Engineer: The target is a UrcA family protein from Alphaproteobacteria, possibly just one domain of it: MLVAAAVATSAVETWTAGDDGLTQRFAEDLRLATAAMTGPPLRATIAQIEPTSGGKWITTVTFRRAGRDIYVARCTRKERDLPQCAQRAAAAAERLLRKVR

The starting nanobody, numbered sequentially rather than by an antibody scheme, is: QVQLVESGGGLVQPGGSLRLSCAASGFTISNALMGWYRQAPGKQRELVARFVIGIFTEYADSVKGRFTISGDNAKNTVYLQMNSLKPEDTAVYYCNALVLGGSGSGRVDEYWGQGTQVTVSS

Here is the predicted structure of the unmutated complex.
Amino acid sequence: MLVAAAVATSAVETWTAGDDGLTQRFAEDLRLATAAMTGPPLRATIAQIEPTSGGKWITTVTFRRAGRDIYVARCTRKERDLPQCAQRAAAAAERLLRKVR
Amino acid sequence: QVQLVESGGGLVQPGGSLRLSCAASGFTISNALMGWYRQAPGKQRELVARFVIGIFTEYADSVKGRFTISGDNAKNTVYLQMNSLKPEDTAVYYCNALVLGGSGSGRVDEYWGQGTQVTVSS
């Protein structure tokens, strides 16, 4: 069936500092994992994903609200497990959106 | 053009099983937050299950252990396997997709199917 699109805005606005494929894919994964979240606006800035000497990659997501950095999510995984880092960052975003409880 | 086409609803006795399908076109299900919602008469629409393939899956407490959401990327189709059905599962079930609308903005485009009726009755 044909369905009409509705435009919505997630509470989480993502920005990326890297234009490489790993960072862009991670940003997409995080945007999708946070797409349904509601609450006060939260900005997530994604640093370019960095390699380690041990064959793993470091993801760094800085969450901001009202112009202040309020949390930094870091995660180190092999490339194939970077989606787990997106899940962890999304879980952090959810907690930050619910912090007043 | 985005389309979501649900199928698989019907009448089933308590304890029975059904599998719902949601065939998607116009986007790739691996690049969307896909979900099933339901609405019983006189009640608000509620989340049943949703997932981003390879990232996370979420279920309503009332269906955990009985319902399973899954996807087939080759068919671009999402499923809801419903086991141990109860009369309180009676509702119209809707497929939902949240597709990214643009980079960095938090914008998403939301799509709904037309719904498929599930009736659990002795």
């Amino acid at each position: 069936m044909l369905v009409a699109a509705a435009v919505a805005t997630s509470a989480v606005e993502t920005w990326t500092a890297g234009d490489d494929g790993l960072t862009q894919r991670f940003a997409e994964d995080l945007r999708l994992a946070t797409a349904a979240m509601t609450g006060p606006p939260l900005r997530a800035t994604i640093a370019q994903i960095e390699p380690t000497s041990g064959g793993k990659w470091i993801t760094t997501v800085t969450f901001r609200r009202a112009g202040r950095d309020i949390y930094v999510a870091r995660c180190t995984r092999k490339e194939r497990d970077l989606p787990q880092c997106a899940q962890r960052a999304a879980a952090a975003a959810e907690r930050l959106l619910r912090k007043v409880r | 053009q985005v389309q979501l086409v649900e199928s698989g609803g019907g009448l089933v006795q308590p304890g029975g099983s059904l599998r719902l399908s949601c065939a998607a076109s116009g986007f790739t299900i691996s690049n969307a937050l896909m979900g099933w919602y339901r609405q019983a008469p006189g009640k608000q629409r509620e989340l049943v299950a949703r997932f981003v393939i390879g990232i996370f899956t979420e279920y309503a407490d009332s269906v955990k252990g009985r319902f399973t959401i899954s996807g087939d990327n080759a068919k671009n189709t999402v499923y809801l396997q419903m086991n141990s059905l109860k009369p309180e599962d009676t509702a119209v079930y809707y497929c939902n997709a949240l597709v990214l609308g643009g980079s960095g903005s938090g914008r998403v485009d939301e799509y709904w199917g037309q719904g498929t009726q599930v009736t659990v009755s002795s």

Where does it sit?

Analyst: The nanobody's CDR3 pairs backbone to backbone with the target's strand around Ala6 to Ser10. All three CDRs meet the target's helical stretch from Arg25 to Ala36, and CDR2 also reaches Gln87 on another helix. Every structure and binding effect here is a computed estimate that experiments would have to confirm.

Engineer: What about A32L+G104S? The binder's Ala32 in CDR1 only grazes target Leu32, and Gly104 in CDR3 grazes Glu13, Thr14 and Arg31.

Analyst: The pair is predicted to be severely damaging. No reliable pose emerges, so neither mutation can be singled out.

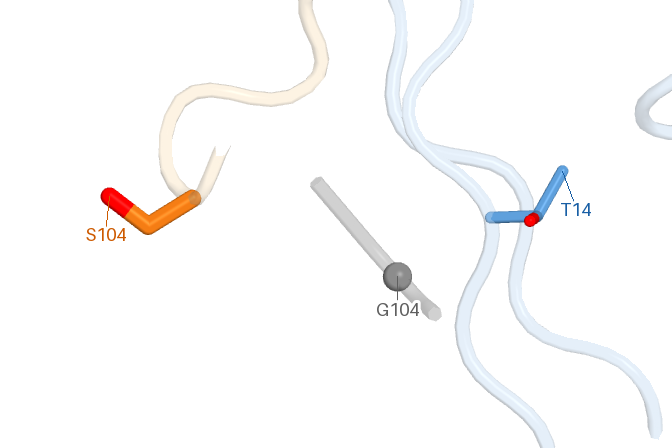
G104S near target Thr14, overlaid on the earlier pose, with old side chains gray, new ones orange and target residues blue. Each close-up shows one of several predicted models, with close polar atoms joined by dashes; the text goes by what most predictions agree on, which may be fewer bonds.

Engineer: And S103F? This CDR3 serine just brushes target Arg31.

Analyst: It ranks lower than the starting design. The phenylalanine finds no lasting partner, and binder Arg107 loses its packing on target Val7. The ring may disturb the loop while offering nothing in return.

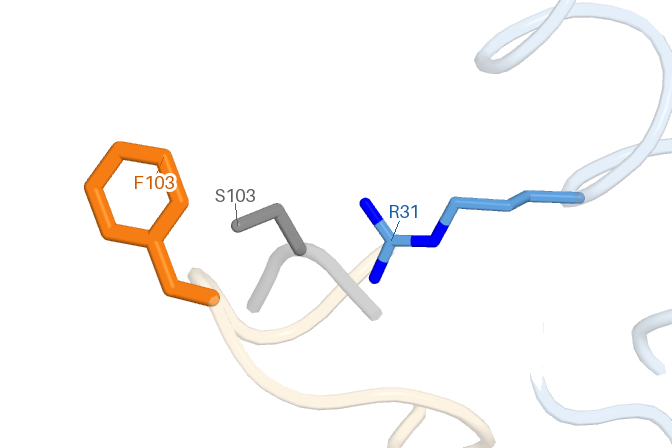
S103F with target Arg31.

Engineer: Take L100I+G104N+V108H, all in CDR3. Leu100 rests on target Glu28, Arg31 and Leu32, Gly104 makes little contact, and Val108 pairs with Ala8's backbone while touching Ala8 and Ala35.

Analyst: The calculation disfavors it. Asn104 reaches target Trp15 and His108 adds Ser10, but Ile100 keeps only Leu32. Binder Gly102 also loses its backbone hydrogen bond to Arg31, and Arg107 leaves Val7. A looser hold on the helix may outweigh the additions.

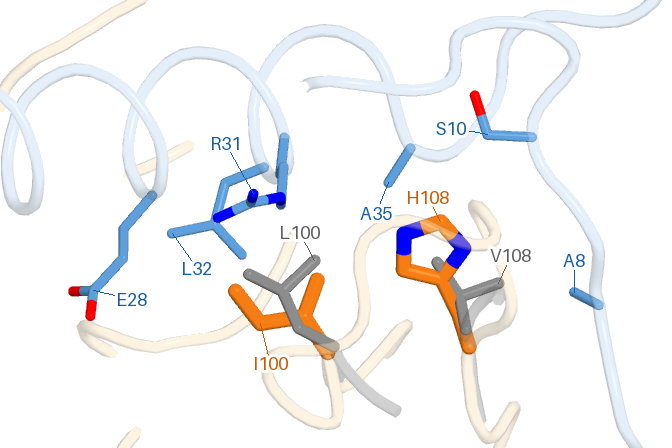
V108H and L100I with target Ala8, Ser10, Glu28, Arg31, Leu32 and Ala35.

Engineer: What does I55V do? Ile55 in CDR2 lies against target Asp29 and Gln87.

Analyst: It is predicted to be helpful, and becomes the best design so far. Valine keeps both partners, while binder Leu100 loses Glu28. The contacts don't explain the gain, though a shorter side chain may fit more easily between the helices.

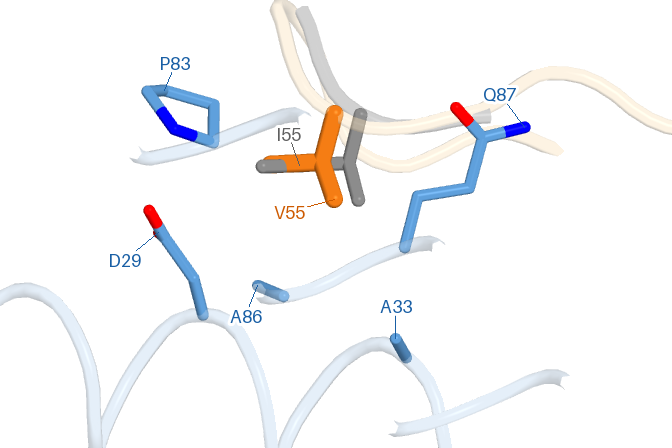
I55V with target Asp29, Ala33, Pro83, Ala86 and Gln87.

Engineer: On that design, how about E110V? Glu110 in CDR3 forms a backbone hydrogen bond with target Ala6.

Analyst: It is predicted to be tolerated, with little change, and is not kept. Valine preserves the bond and packs against Ala6. It generally suits strands, but brings no clear benefit here.

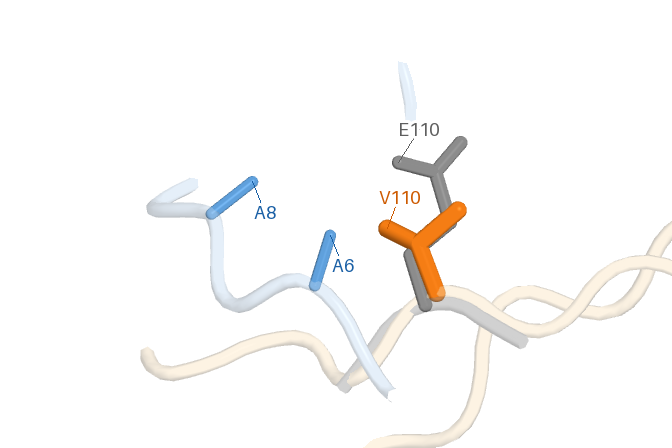
E110V with target Ala6 and Ala8.

Engineer: And G104P, at the CDR3 glycine that skims the target?

Analyst: This ranks about level, so glycine stays. Proline makes no consistent target contact. At this stage the loop apparently accepts a more rigid residue there.

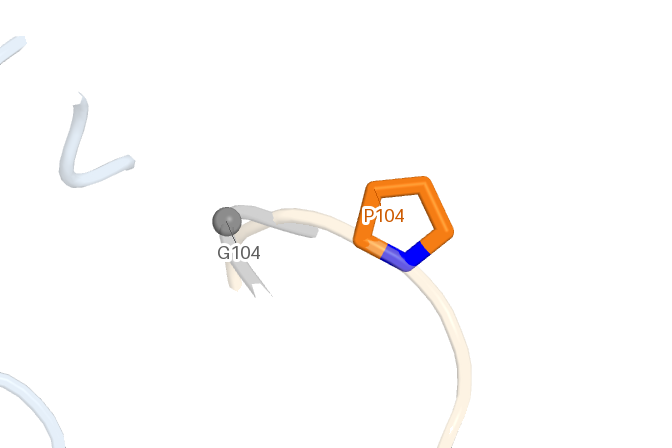
G104P, with the earlier binder overlaid on the new pose and no target residue near enough to draw.

Engineer: Consider G106S+E110V. Gly106 and Glu110 in CDR3 pair with the backbones of target Ser10 and Ala6, respectively.

Analyst: The calculation favors this variant, and both mutations carry forward. The pairings survive, Ser106 packs against target Glu13, and Val110 against Ala6. Binder Ser105 also gains a hydrogen bond to Thr14's backbone. Since E110V alone changes little, the serine probably matters, alone or together with the valine, perhaps by steadying the loop.

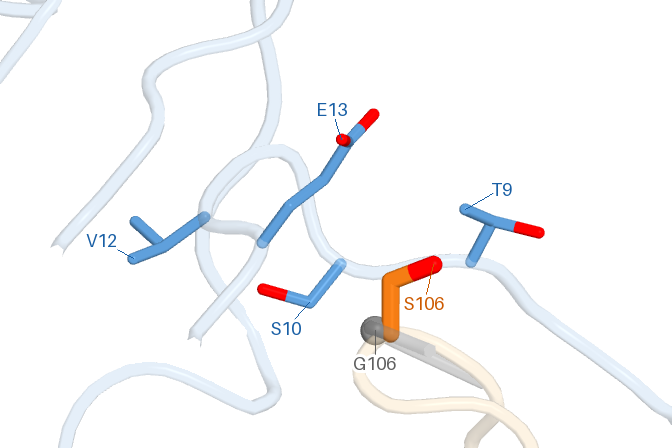
G106S with target Thr9, Ser10, Val12 and Glu13.

Engineer: What about S30N+F56V+G101N? Ser30 in CDR1 lightly touches target Arg25 and Leu32, Phe56 in CDR2 lies on Ala33 and Gln87, and Gly101 in CDR3 brushes Arg31.

Analyst: The trio is predicted to be advantageous, giving a new best design so far. Asn30 and Asn101 hydrogen-bond through their backbones to Arg25 and Arg31, respectively, and Val56 keeps the ring's partners. Binder Asp109 gains target Ala5 and Val110 gains Ala8, while Val55 loses Gln87. The new bonds may reflect better-seated loops, but credit cannot be divided.

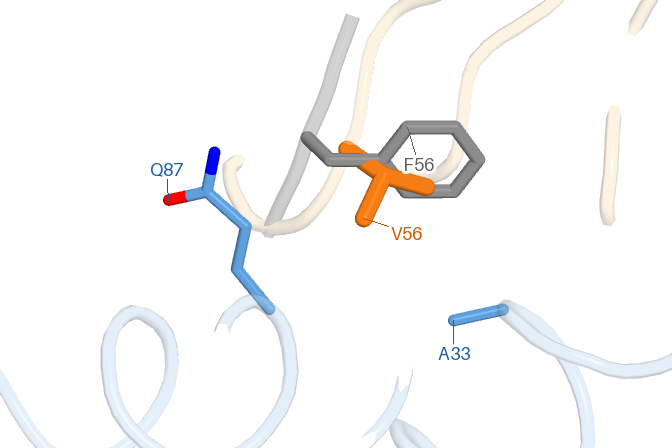
F56V with target Ala33 and Gln87.

Engineer: Then N30D+L98W+R107E? Asn30 bonds to target Arg25. In CDR3, Leu98 covers Ala35 and Ala36, while Arg107 touches Val7 and bonds through its backbone to Arg31.

Analyst: This ranks far lower, with no trustworthy pose. Tryptophan may be too large for the flat alanine patch, or the added negative charge may be unsuitable despite the target's arginines.

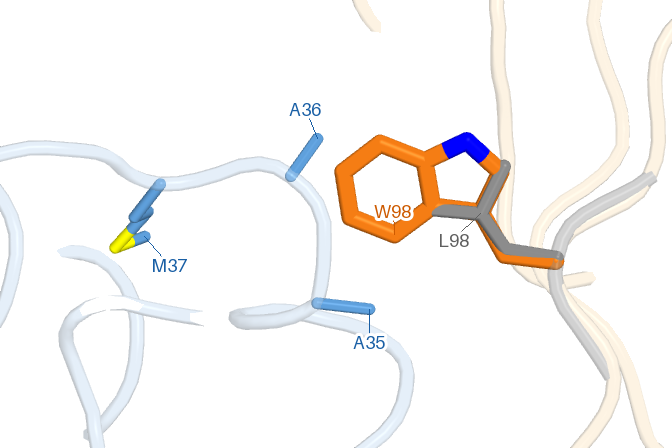
L98W near target Ala35, Ala36 and Met37, overlaid on the earlier pose.

Engineer: How does G104E+S105Y+Y111I fare in CDR3? Gly104's backbone now bonds to target Arg31, Ser105 hydrogen-bonds to Glu13 and Thr14, and Tyr111 rests on Ala5.

Analyst: It is predicted to be very harmful, and the complex cannot be modelled confidently. Two large side chains could crowd a turn held by short polar contacts, though losing Tyr111 may also count.

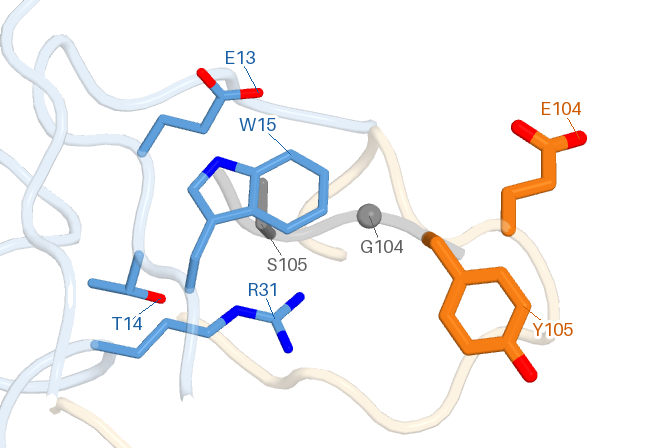
S105Y and G104E near target Glu13, Thr14, Trp15 and Arg31, overlaid on the earlier pose.

Engineer: And G104T+R107W? Both original CDR3 residues offer backbone bonds to target Arg31, and Arg107 also touches Val7.

Analyst: The calculation strongly disfavors it and yields no dependable pose. Branching or bulk may distort the loop around Arg31. Proline's earlier tolerance at 104 cautions against assuming that glycine is essential.

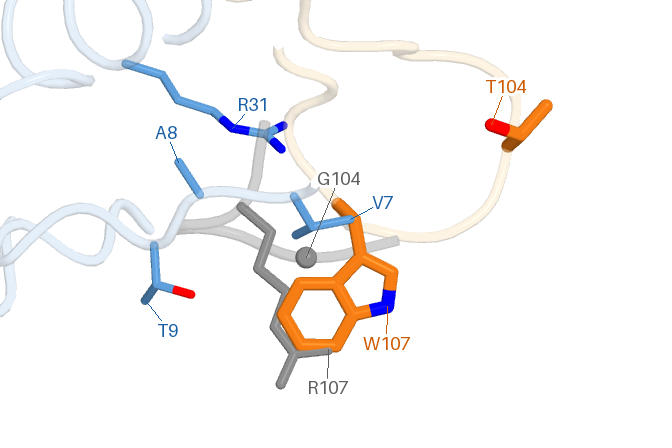
R107W and G104T near target Val7, Ala8, Thr9 and Arg31, overlaid on the earlier pose.

Engineer: What of V55L+L98I+D109Y? Val55 in CDR2 now touches target Asp29 and Ala86. In CDR3, Leu98 sits on Ala35 and Ala36, and Asp109 on Ala5.

Analyst: It ranks lower than the best design so far. Leu55 touches Asp29, Ala33 and Pro83, Ile98 keeps both alanines, and Tyr109 moves to Val7. Despite some new packing elsewhere, Asn30 loses Arg25, Val110 loses its packing on Ala6 and Ala8, and binder Glu58 nears the like-charged target Glu94. That suggests an unfavorable shift of the whole binder.

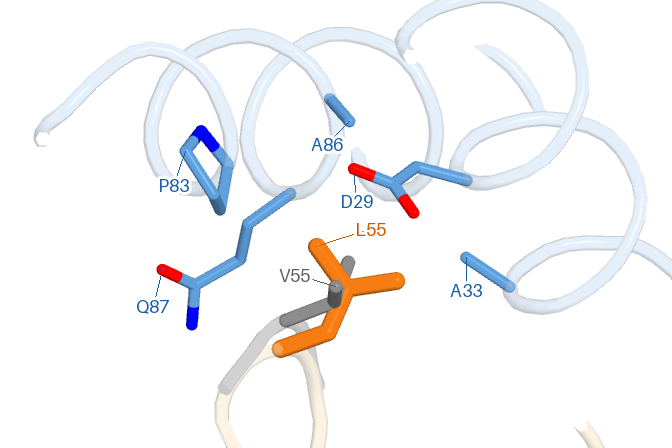
V55L with target Asp29, Ala33, Pro83, Ala86 and Gln87.

Engineer: Suppose the CDR3 strand carries V108L+Y111W. Val108 pairs with and packs against target Ala8, and Tyr111 touches Ala5.

Analyst: That is predicted to be highly damaging, leaving no credible pose. Both replacements are larger, and leucine is less inclined to form strands than valine, so the backbone pairing may suffer.

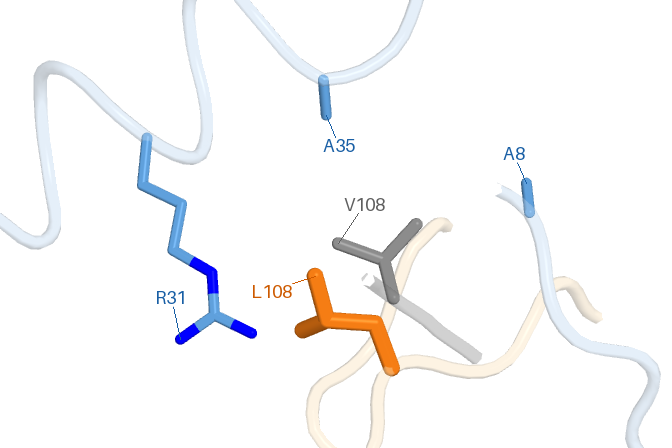
V108L near target Ala8, Arg31 and Ala35, overlaid on the earlier pose.

Engineer: What about S105A+S106Y in CDR3? Ser105 bonds to target Glu13 and Thr14, while Ser106 pairs with Ser10 and touches Glu13.

Analyst: The pair is predicted to be harmful. Tyr106 keeps the serine's contacts and adds Thr9, but Ala105 gives up Glu13 and Thr14 for a backbone bond to Arg31. Losing the hydroxyl and its network at 105 is a plausible cause, although the tyrosine could contribute.

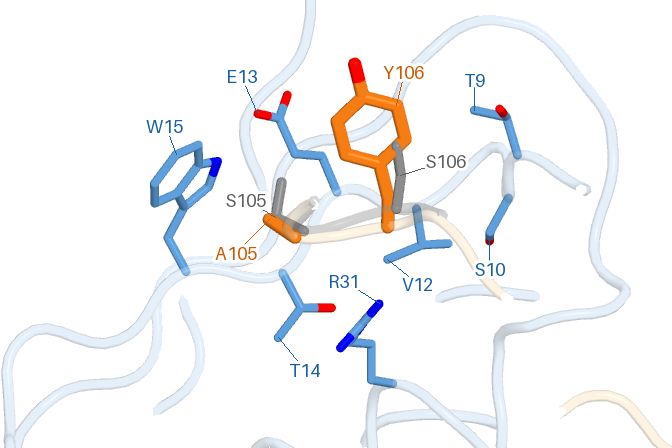
S106Y and S105A with target Thr9, Ser10, Val12, Glu13, Thr14, Trp15 and Arg31.

Engineer: And S106N+V110E? Ser106 contacts target Ser10 and Glu13, while Val110 pairs with Ala6 and packs on Ala6 and Ala8.

Analyst: It is predicted to be harmless but no better, and is not adopted. Asn106 retains the serine's contacts and adds a side-chain bond to Ser10's backbone. Glu110 keeps only the backbone pairing. The effects may cancel, or both may be small.

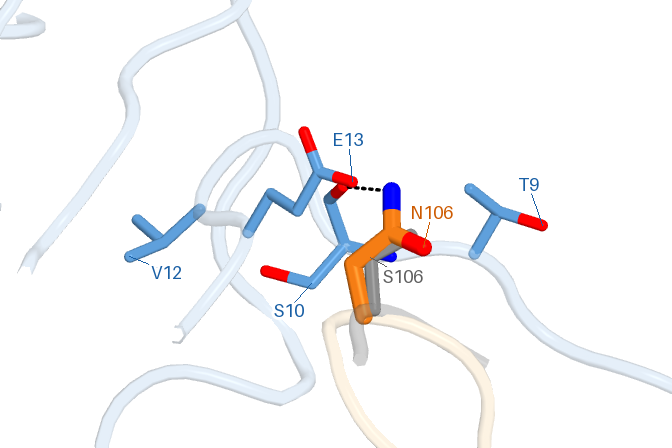
S106N with target Thr9, Ser10, Val12 and Glu13.

Engineer: How about V52W+V55R in CDR2? Val52 touches target Leu32, and Val55 touches Asp29 and Ala86.

Analyst: It ranks much lower. Trp52 spreads across Asp29, Leu32, Ala33, Ala86 and Gln87, and Arg55 hydrogen-bonds to Gln87. However, binder Val56 loses both partners and Asn30 loses Arg25. The added bulk probably displaces neighbors that already fit.

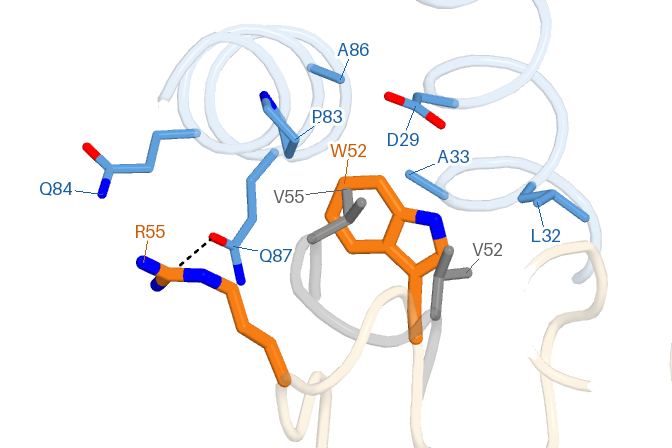
V52W and V55R with target Asp29, Leu32, Ala33, Pro83, Gln84, Ala86 and Gln87.

Engineer: Which design comes out best overall?

Analyst: The one carrying S30N+I55V+F56V+G101N+G106S+E110V. It ranks far higher than the start, and its interface is predicted with confidence.

Its sequence is: QVQLVESGGGLVQPGGSLRLSCAASGFTINNALMGWYRQAPGKQRELVARFVIGVVTEYADSVKGRFTISGDNAKNTVYLQMNSLKPEDTAVYYCNALVLNGSGSSRVDVYWGQGTQVTVSS

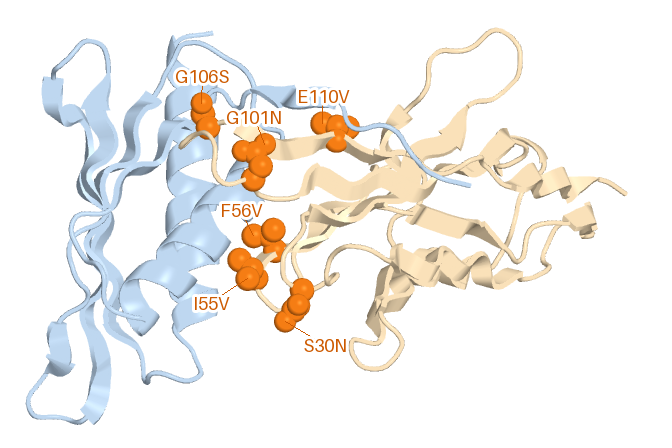
The final complex, with the target pale blue, the binder pale orange and the mutated side chains as orange spheres.

Engineer: So what does this target want from a binder?

Analyst: The predictions favor a CDR3 strand whose positions 106, 108 and 110 pair with target Ser10, Ala8 and Ala6. Valine suits 108, a small polar residue suits 106, and 110 accepts valine or glutamate. Binder Ser105 bonds to Glu13 and Thr14, while Arg107 and Tyr111 cover Val7 and Ala5.

On the helices, the predictions favor modest aliphatic side chains: binder Val52, Val55, Val56, Leu98 and Leu100. Around them, binder Asn30 and Asn31 hold target Arg25, and the backbones of 101, 104 and 107 hold Arg31.

They argue against added bulk in CDR2 or the CDR3 turn, and against new contacts that cost existing hydrogen bonds. Most of those warnings come from combined mutations, so they are less certain for any single position.